The target was a methylated-DNA-protein-cysteine methyltransferase-related protein from an unclassified Marinomonas.

Target sequence: MSNQAMEQFKLVLFTQLHHIPKGELITYGGLAKRSGQANYARQVGRILKMLPKDTELPWFRVVKSNYEIAFEQDSDAYIRQKTLLEAEGWLIKGQKIKKA

Starting minibinder sequence: MSAIEELREIRADLRREAEEVSGAYRRLERLAERARRRGRRRRYRRLQRMINDLLKILAPILEAMIAVSMEIEDVREAEREANQ

A model of the two together, with the target as the first chain:
């Protein structure tokens, strides 16, 4: 993919991410598809990891296809995602995300 | 007002602008989906063009908010290093 194509994908991706409502989840693949490149789930993950820590974009609403947190439980990213999801009413048990 | 406080205010201003554009964007998406379901191809295409125009407005605002957040992180790091 060219740099121009990746930059265009990022713009659409940030817009789609911005519109994921509070209390809802989307998978990396679902967000990639909504952003116009259904096969780019891995690229979505890479782009979201590059966001600043205090971004207001709801990166934490993006999860694996089995509705689990992708990060290792001892990682900073896991702790942050768990905290943010719990604040929105989700129950987190290990990697699993359940509706409260 | 500190640099971090100024940057947070700028981000809050950008957030309010993004919310206004998002409202219009969502309304157009609902209208486009209705036109699609009703087989109104010409109307669907017009609404999609309008949605694309709003993307060109909204996406730069979101990118600006990301850039402000990055600057806030940079200022914090510089302040921590200055205190060592």
């Amino acid at each position: 993919m060219s740099n121009q194509a990746m930059e265009q994908f990022k713009l659409v991706l940030f817009t789609q991410l911005h519109h994921i409502p509070k209390g809802e989840l989307i998978t990396y693949g679902g967000l990639a598809k909504r952003s116009g490149q259904a096969n780019y789930a891995r690229q979505v993950g890479r782009i979201l990891k590059m966001l600043p820590k205090d971004t207001e974009l709801p990166w934490f609403r993006v999860v694996k296809s089995n509705y689990e947190i992708a990060f290792e439980q001892d990682s900073d990213a896991y702790i942050r995602q768990k905290t943010l999801l719990e604040a929105e009413g989700w129950l987190i048990k290990g990697q699993k995300i359940k509706k409260a | 007002m500190s640099a971090i406080e100024e940057l947070r205010e700028i981000r809050a201003d950008l957030r309010r602008e993004a919310e206004e554009v998002s409202g219009a964007y969502r309304r157009l998406e609902r209208l486009a989906e209705r036109a699609r379901r009703r087989g109104r191809r010409r109307r669907y295409r017009r609404l999609q063009r309008m949605i694309n125009d709003l993307l060109k407005i909204l996406a730069p605002i979101l990118e600006a908010m990301i850039a402000v957040s990055m600057e806030i992180e940079d200022v914090r790091e510089a302040e921590r290093e200055a205190n060592q």

All structures described here, and every gain, loss or neutral effect, were computed rather than measured.

In round 1, the binder edit I66M was predicted to destabilize the complex severely. Ile66, on the binder's second helix, had nestled among target Phe14, Leu51, Pro52 and Leu57, whereas the methionine variant could not be placed reliably on the target. Both side chains are hydrophobic, so this patch may need the compact, branched shape of isoleucine. The starting sequence remained the working design.

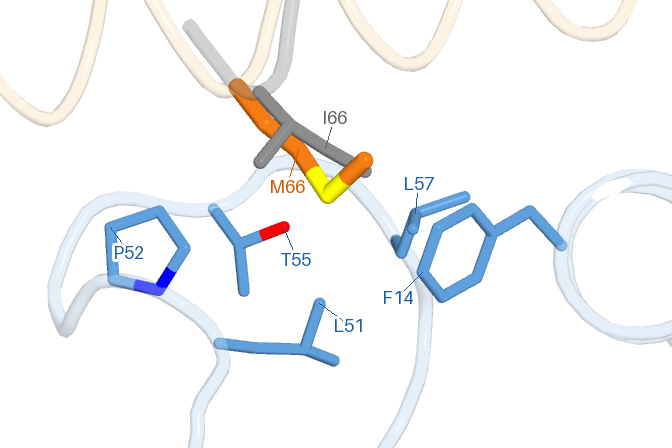
I66M, with the old side chain in gray, the new one in orange, and target Phe14, Leu51, Pro52, Thr55 and Leu57 in blue. Dashes in these pictures mark polar contacts in a single prediction; the discussion ignores those that don't recur across predictions.

Round 2 introduced L62K, and predicted affinity fell sharply. Leu62, a turn earlier on the same helix, had rested against target His18. With lysine there, the model found no dependable binding arrangement. A charged group is costly to shield from water, which probably made it a poor substitute for this nonpolar contact, and the edit was dropped.

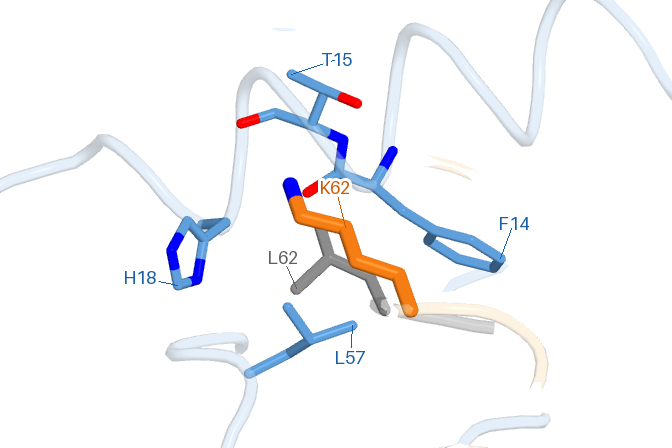
L62K, laid onto the earlier design's pose, near target Phe14, Thr15, His18 and Leu57.

R26G, in round 3, made the design far less likely to bind, by the model. Arg26, on the first helix, had lain against target His19, and without its side chain the binder's placement became uncertain. Glycine offers nothing to cover the histidine ring and also tends to weaken helices, so either effect could have contributed. It was not kept.

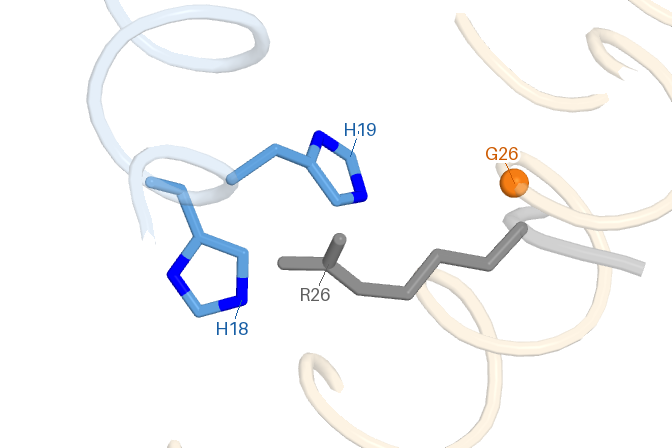
R26G beside target His18 and His19.

Round 4 tested R26L at the same position, and the modelled interaction got stronger. Leucine retained the contact with target His19. This suggested that the site needed enough hydrocarbon to reach the ring, with no requirement for arginine's charge. Leucine provides that surface and is well suited to a helix. R26L entered the working design.

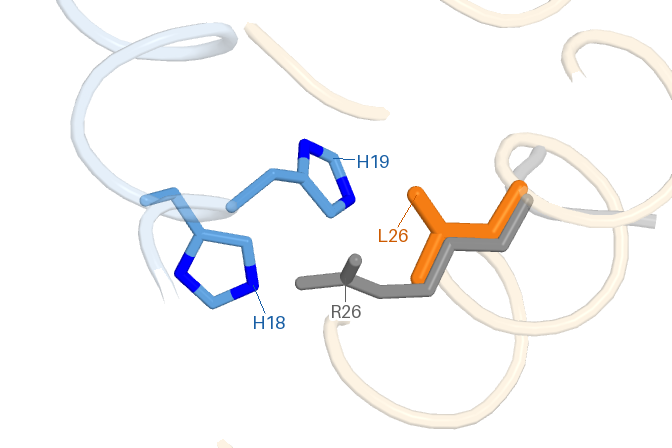
R26L beside target His18 and His19.

Round 5 combined Y25V, N52M and L55T, which together were predicted to diminish binding greatly. Binder Tyr25 had touched target Thr15 and His19 and hydrogen-bonded to Gln16; valine reached only His19, and binder Ser22 lost its packing against that histidine. Binder position 55 exchanged a contact with target Val12 for one with Thr15, while position 52 made no lasting contact as either asparagine or methionine. The loss of the long aromatic side chain was a plausible cause, but the round could not separate the edits, and the set was discarded.

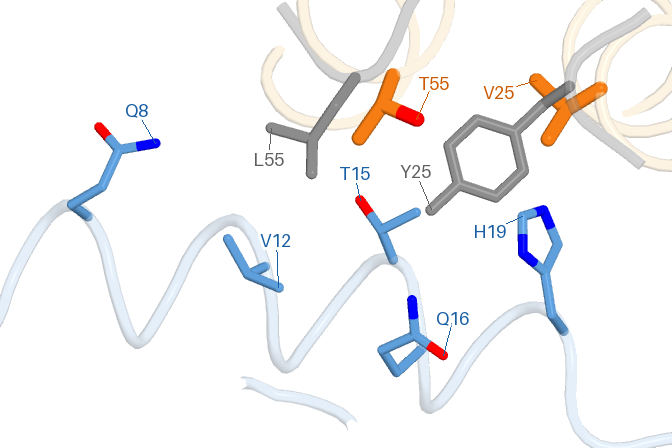
Y25V and L55T, with target Gln8, Val12, Thr15, Gln16 and His19.

With L26V in round 6, predicted affinity fell. Valine only grazed target His19, where leucine had made firm contact. Valine is shorter and less favorable in helices, so hydrophobicity alone was apparently insufficient at this position. A like-charge approach between binder Glu73 and target Asp54 also disappeared, evidently without making up the loss. Leu26 was retained.

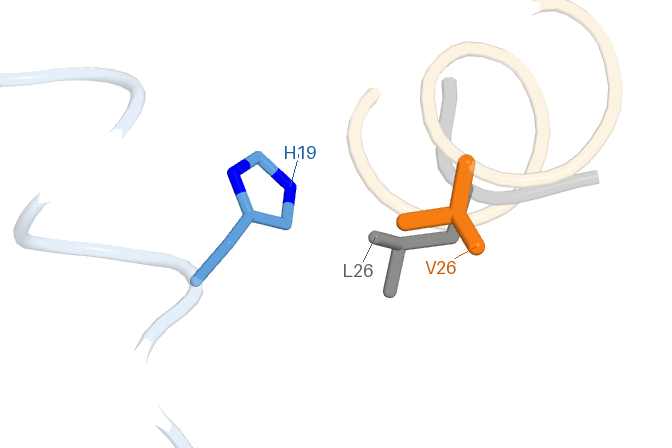
L26V next to target His19.

The round 7 edit, R11I, was predicted to destabilize the complex. Arg11, on the binder's first helix, had formed salt bridges with Asp54 and Glu56 in a target loop and had also leaned against Glu56. Isoleucine made no persistent contact. A short, nonpolar side chain cannot pair with carboxylates, which probably accounted for the decline, and arginine stayed.

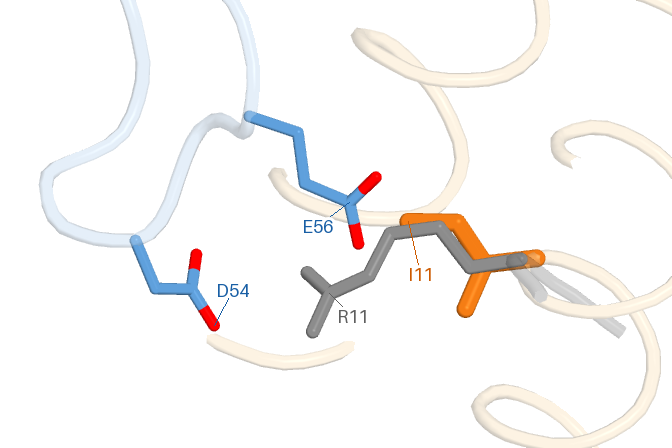
R11I with target Asp54 and Glu56.

In round 8, K56Q was predicted to boost binding. Lys56, on the binder's second helix, had had no stable partner on the target, while glutamine brushed against target Gln8 and Leu11. A neutral amide may sit more comfortably than a charge beside this partly nonpolar surface, although such light contacts did not fully explain the gain. The edit was carried forward.

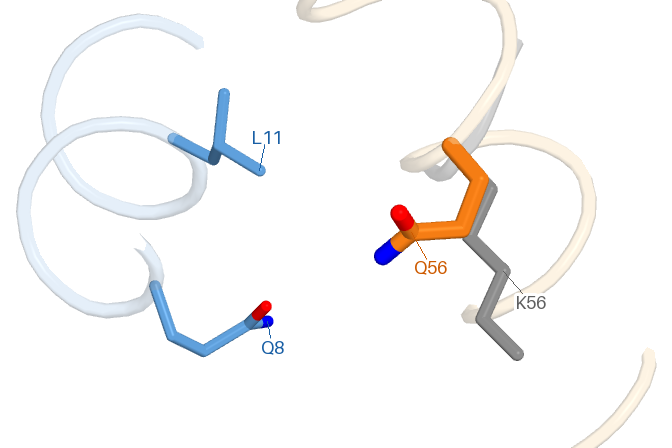
K56Q near target Gln8 and Leu11.

Round 9 introduced L62T, and the modelled interaction got much weaker. In the working design, Leu62 contacted both Phe14 and His18 of the target; the threonine variant had no well-defined position on the target. A small polar residue had now fared as poorly as a long charged one, suggesting that these rings needed a sizeable hydrophobic partner. Leucine was kept.

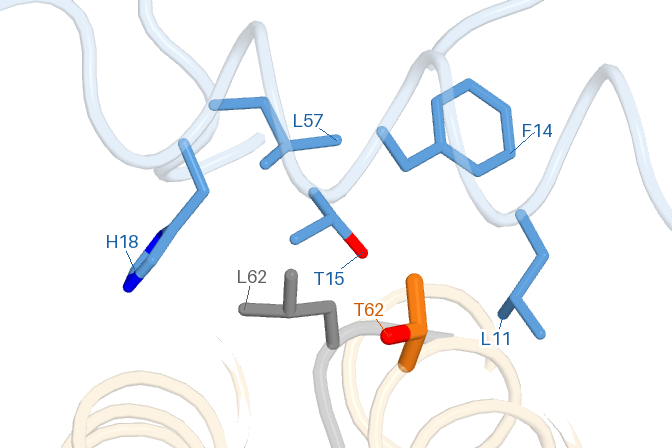
L62T among target Leu11, Phe14, Thr15, His18 and Leu57.

E63D, in round 10, left the design less likely to bind, by the model. Binder Glu63 had lain across target Leu11 and Phe14, despite being close to the similarly charged Glu7. Aspartate held no consistent contact, and neighboring binder Leu62 lost touch with Phe14. Because the charge was unchanged, glutamate's extra methylene group probably mattered, giving it the reach to cover the nonpolar surface. The edit was rejected.

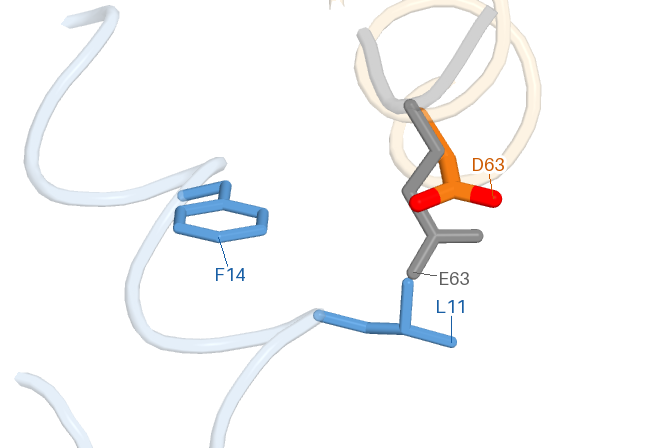
E63D with target Leu11 and Phe14.

Round 11 tested L55T alone, and predicted affinity rose. Leucine had contacted target Val12, whereas threonine contacted both Val12 and Thr15. Elsewhere, binder Leu62 gained a contact with target Leu57, and binder Glu63 lost one with Leu11. The smaller side chain, part polar and part nonpolar, may have fitted this stretch of target helix more closely. The result suggested that the other edits had driven the decline in round 5, although the background now also included K56Q. L55T joined the working design.

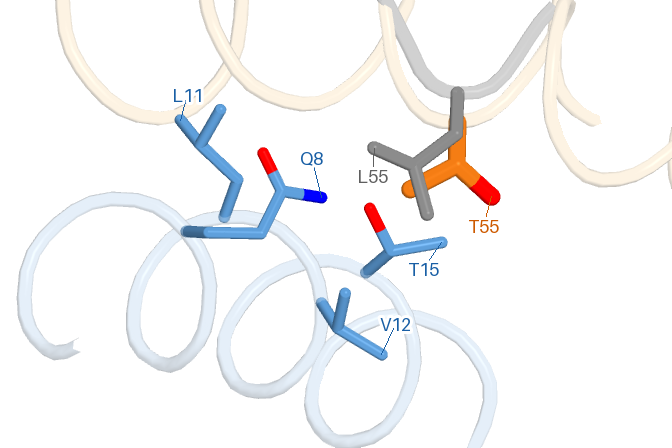
L55T with target Gln8, Leu11, Val12 and Thr15.

I72M, in round 12, left predicted binding essentially unchanged. Both isoleucine and methionine at this position on the second helix only skimmed target Asp54, and neither could complement its charge. Binder Arg11 gained a hydrogen bond to the Asp54 backbone, with no evident net benefit. The position appeared peripheral, and the working design kept Ile72.

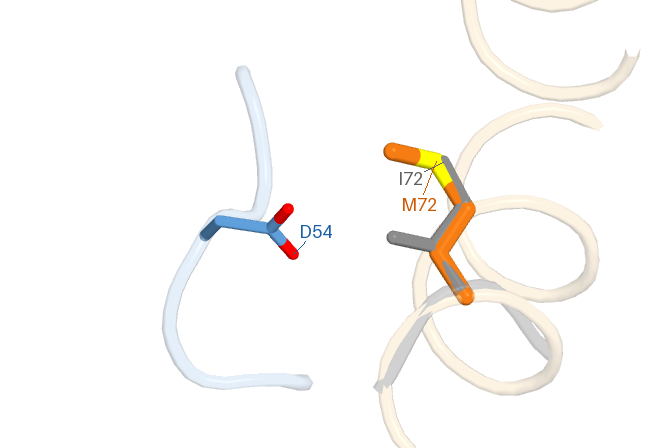
I72M beside target Asp54.

Round 13 made the edit R11E, which was predicted to diminish binding drastically. The salt bridges to target Asp54 and Glu56 vanished, and the new glutamate placed a negative charge near Glu56. Binder Arg15 gained packing against Glu56 but did not rescue the design. The decline exceeded that seen with isoleucine, consistent with repulsion being added to the loss of attraction. Arg11 was again retained.

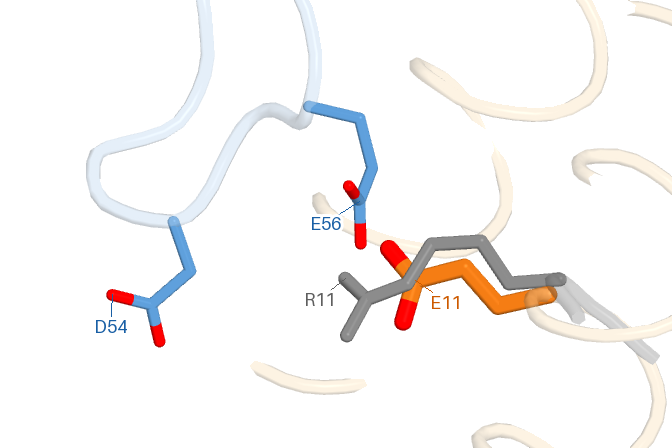
R11E with target Asp54 and Glu56.

In round 14, A59G, M70A and E73D were jointly predicted to stabilize the complex. All shortened side chains on the binder's second helix. Ala59 had pressed against target Leu11, whereas glycine lightly touched Leu11 and Thr15, and binder Pro60 and Glu63 now met Leu11. Ala70 preserved methionine's contact with target Pro52. Glu73 had by this stage contacted only target Lys53; aspartate also reached Pro52 and hydrogen-bonded to the Lys53 backbone, as glutamate had in the starting design.

Binder Arg11 gained a hydrogen bond to the backbone of target Asp54, while binder Leu62 and Met65 lost contacts with target Leu57 and Glu56, respectively. Smaller side chains may have let the helix settle differently against the target, but no single edit could be credited. The whole set was adopted.

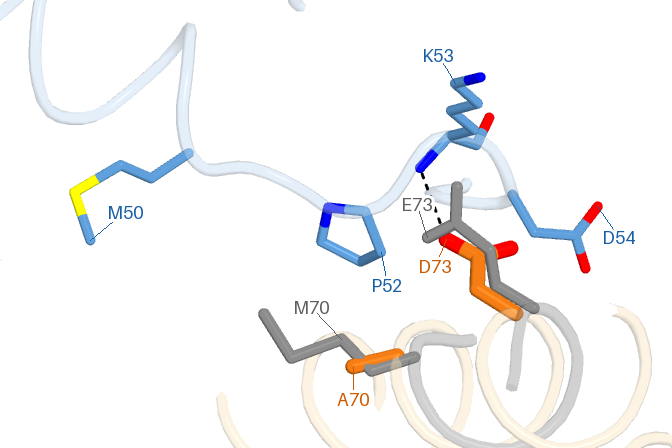
E73D and M70A near target Met50, Pro52, Lys53 and Asp54.

Round 15 combined Y25F, R27A and L58A, and the modelled interaction stayed about as strong. Phenylalanine preserved tyrosine's contacts with target Thr15 and His19 but lacked the hydroxyl to bond with Gln16, which instead paired with binder Glu29. Binder position 27 had no regular partner before or after. Leu58 had only grazed target Thr15, His18 and His19, and alanine grazed Thr15 alone. Binder Leu62 gained contact with Thr15, while Ser22 lost its hydrogen bond to target His18. The ring at position 25 thus seemed more important than its hydroxyl, though compensation among the edits was possible. The working design was left as it was.

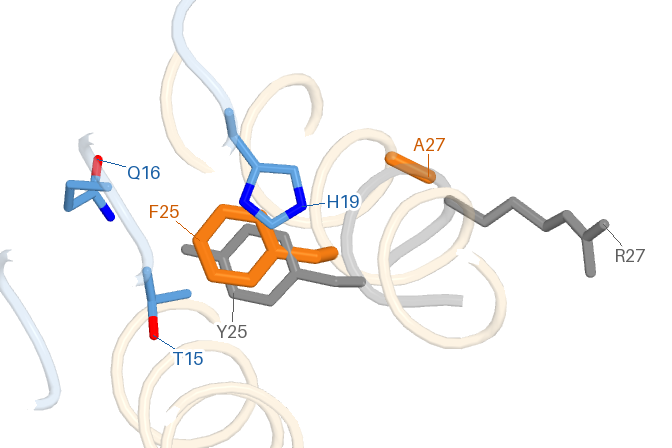
Y25F and R27A, with target Thr15, Gln16 and His19.

Predicted affinity fell in round 16, which brought together Y25V, E63I and R76K. Binder Ile63 maintained the contacts with target Leu11 and Phe14 while removing the like charge near Glu7, and binder Lys76 preserved the salt bridge to target Asp54. As in round 5, Val25 failed to reach target Thr15 and Gln16, and binder Ser22 lost its packing against His19, although binder Leu58 now met Thr15. The recurring pattern pointed to Y25V as the likeliest cause, but that edit was never tested alone. None of these edits was kept.

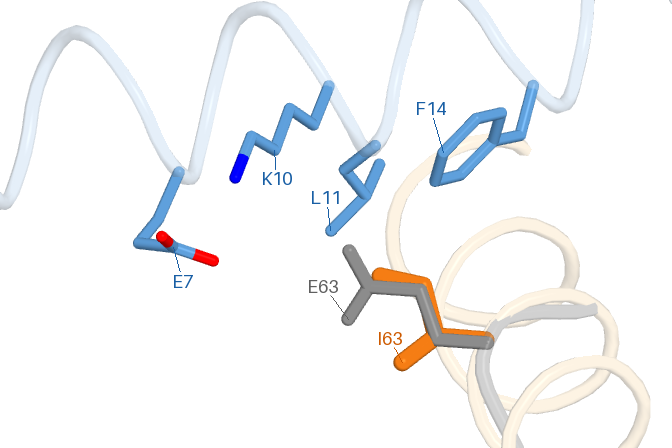
E63I with target Glu7, Lys10, Leu11 and Phe14.

The best design overall was the one from round 14, carrying R26L, L55T, K56Q, A59G, M70A and E73D. It was predicted to bind far more strongly than the starting design and had a confidently modelled interface, in which binder Gln56 hydrogen-bonded to target Gln8.

Final sequence: MSAIEELREIRADLRREAEEVSGAYLRLERLAERARRRGRRRRYRRLQRMINDLTQILGPILEAMIAVSAEIDDVREAEREANQ

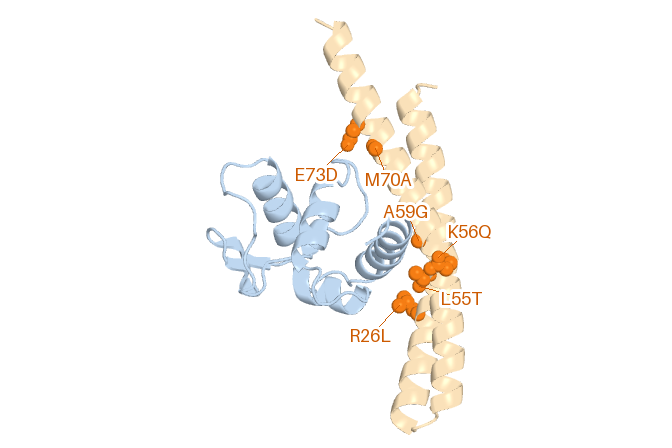
The final complex, with the target in pale blue, the binder in pale orange and the side chains that differ from the start as orange spheres.

Taken together, the predictions favored a hydrophobic center, with binder Ile66 against target Phe14, Leu51, Pro52 and Leu57, and binder Leu62 against Phe14 and His18. Along the target helix, they favored leucine at binder position 26 to cover His19, probably an aromatic ring at 25, threonine at 55, glutamine at 56, and a side chain at 63 able to reach Leu11 and Phe14. The target's acidic Asp54 and Glu56 called for positive charge, supplied by binder Arg11 and accompanied by the salt bridges of Arg15 and Arg76. Smaller residues at binder positions 59, 70 and 73 were favored as a group. The predictions argued against methionine at 66, polar or charged residues at 62, glycine or valine at 26, aspartate at 63, probably valine at 25, and loss or reversal of the charge at 11.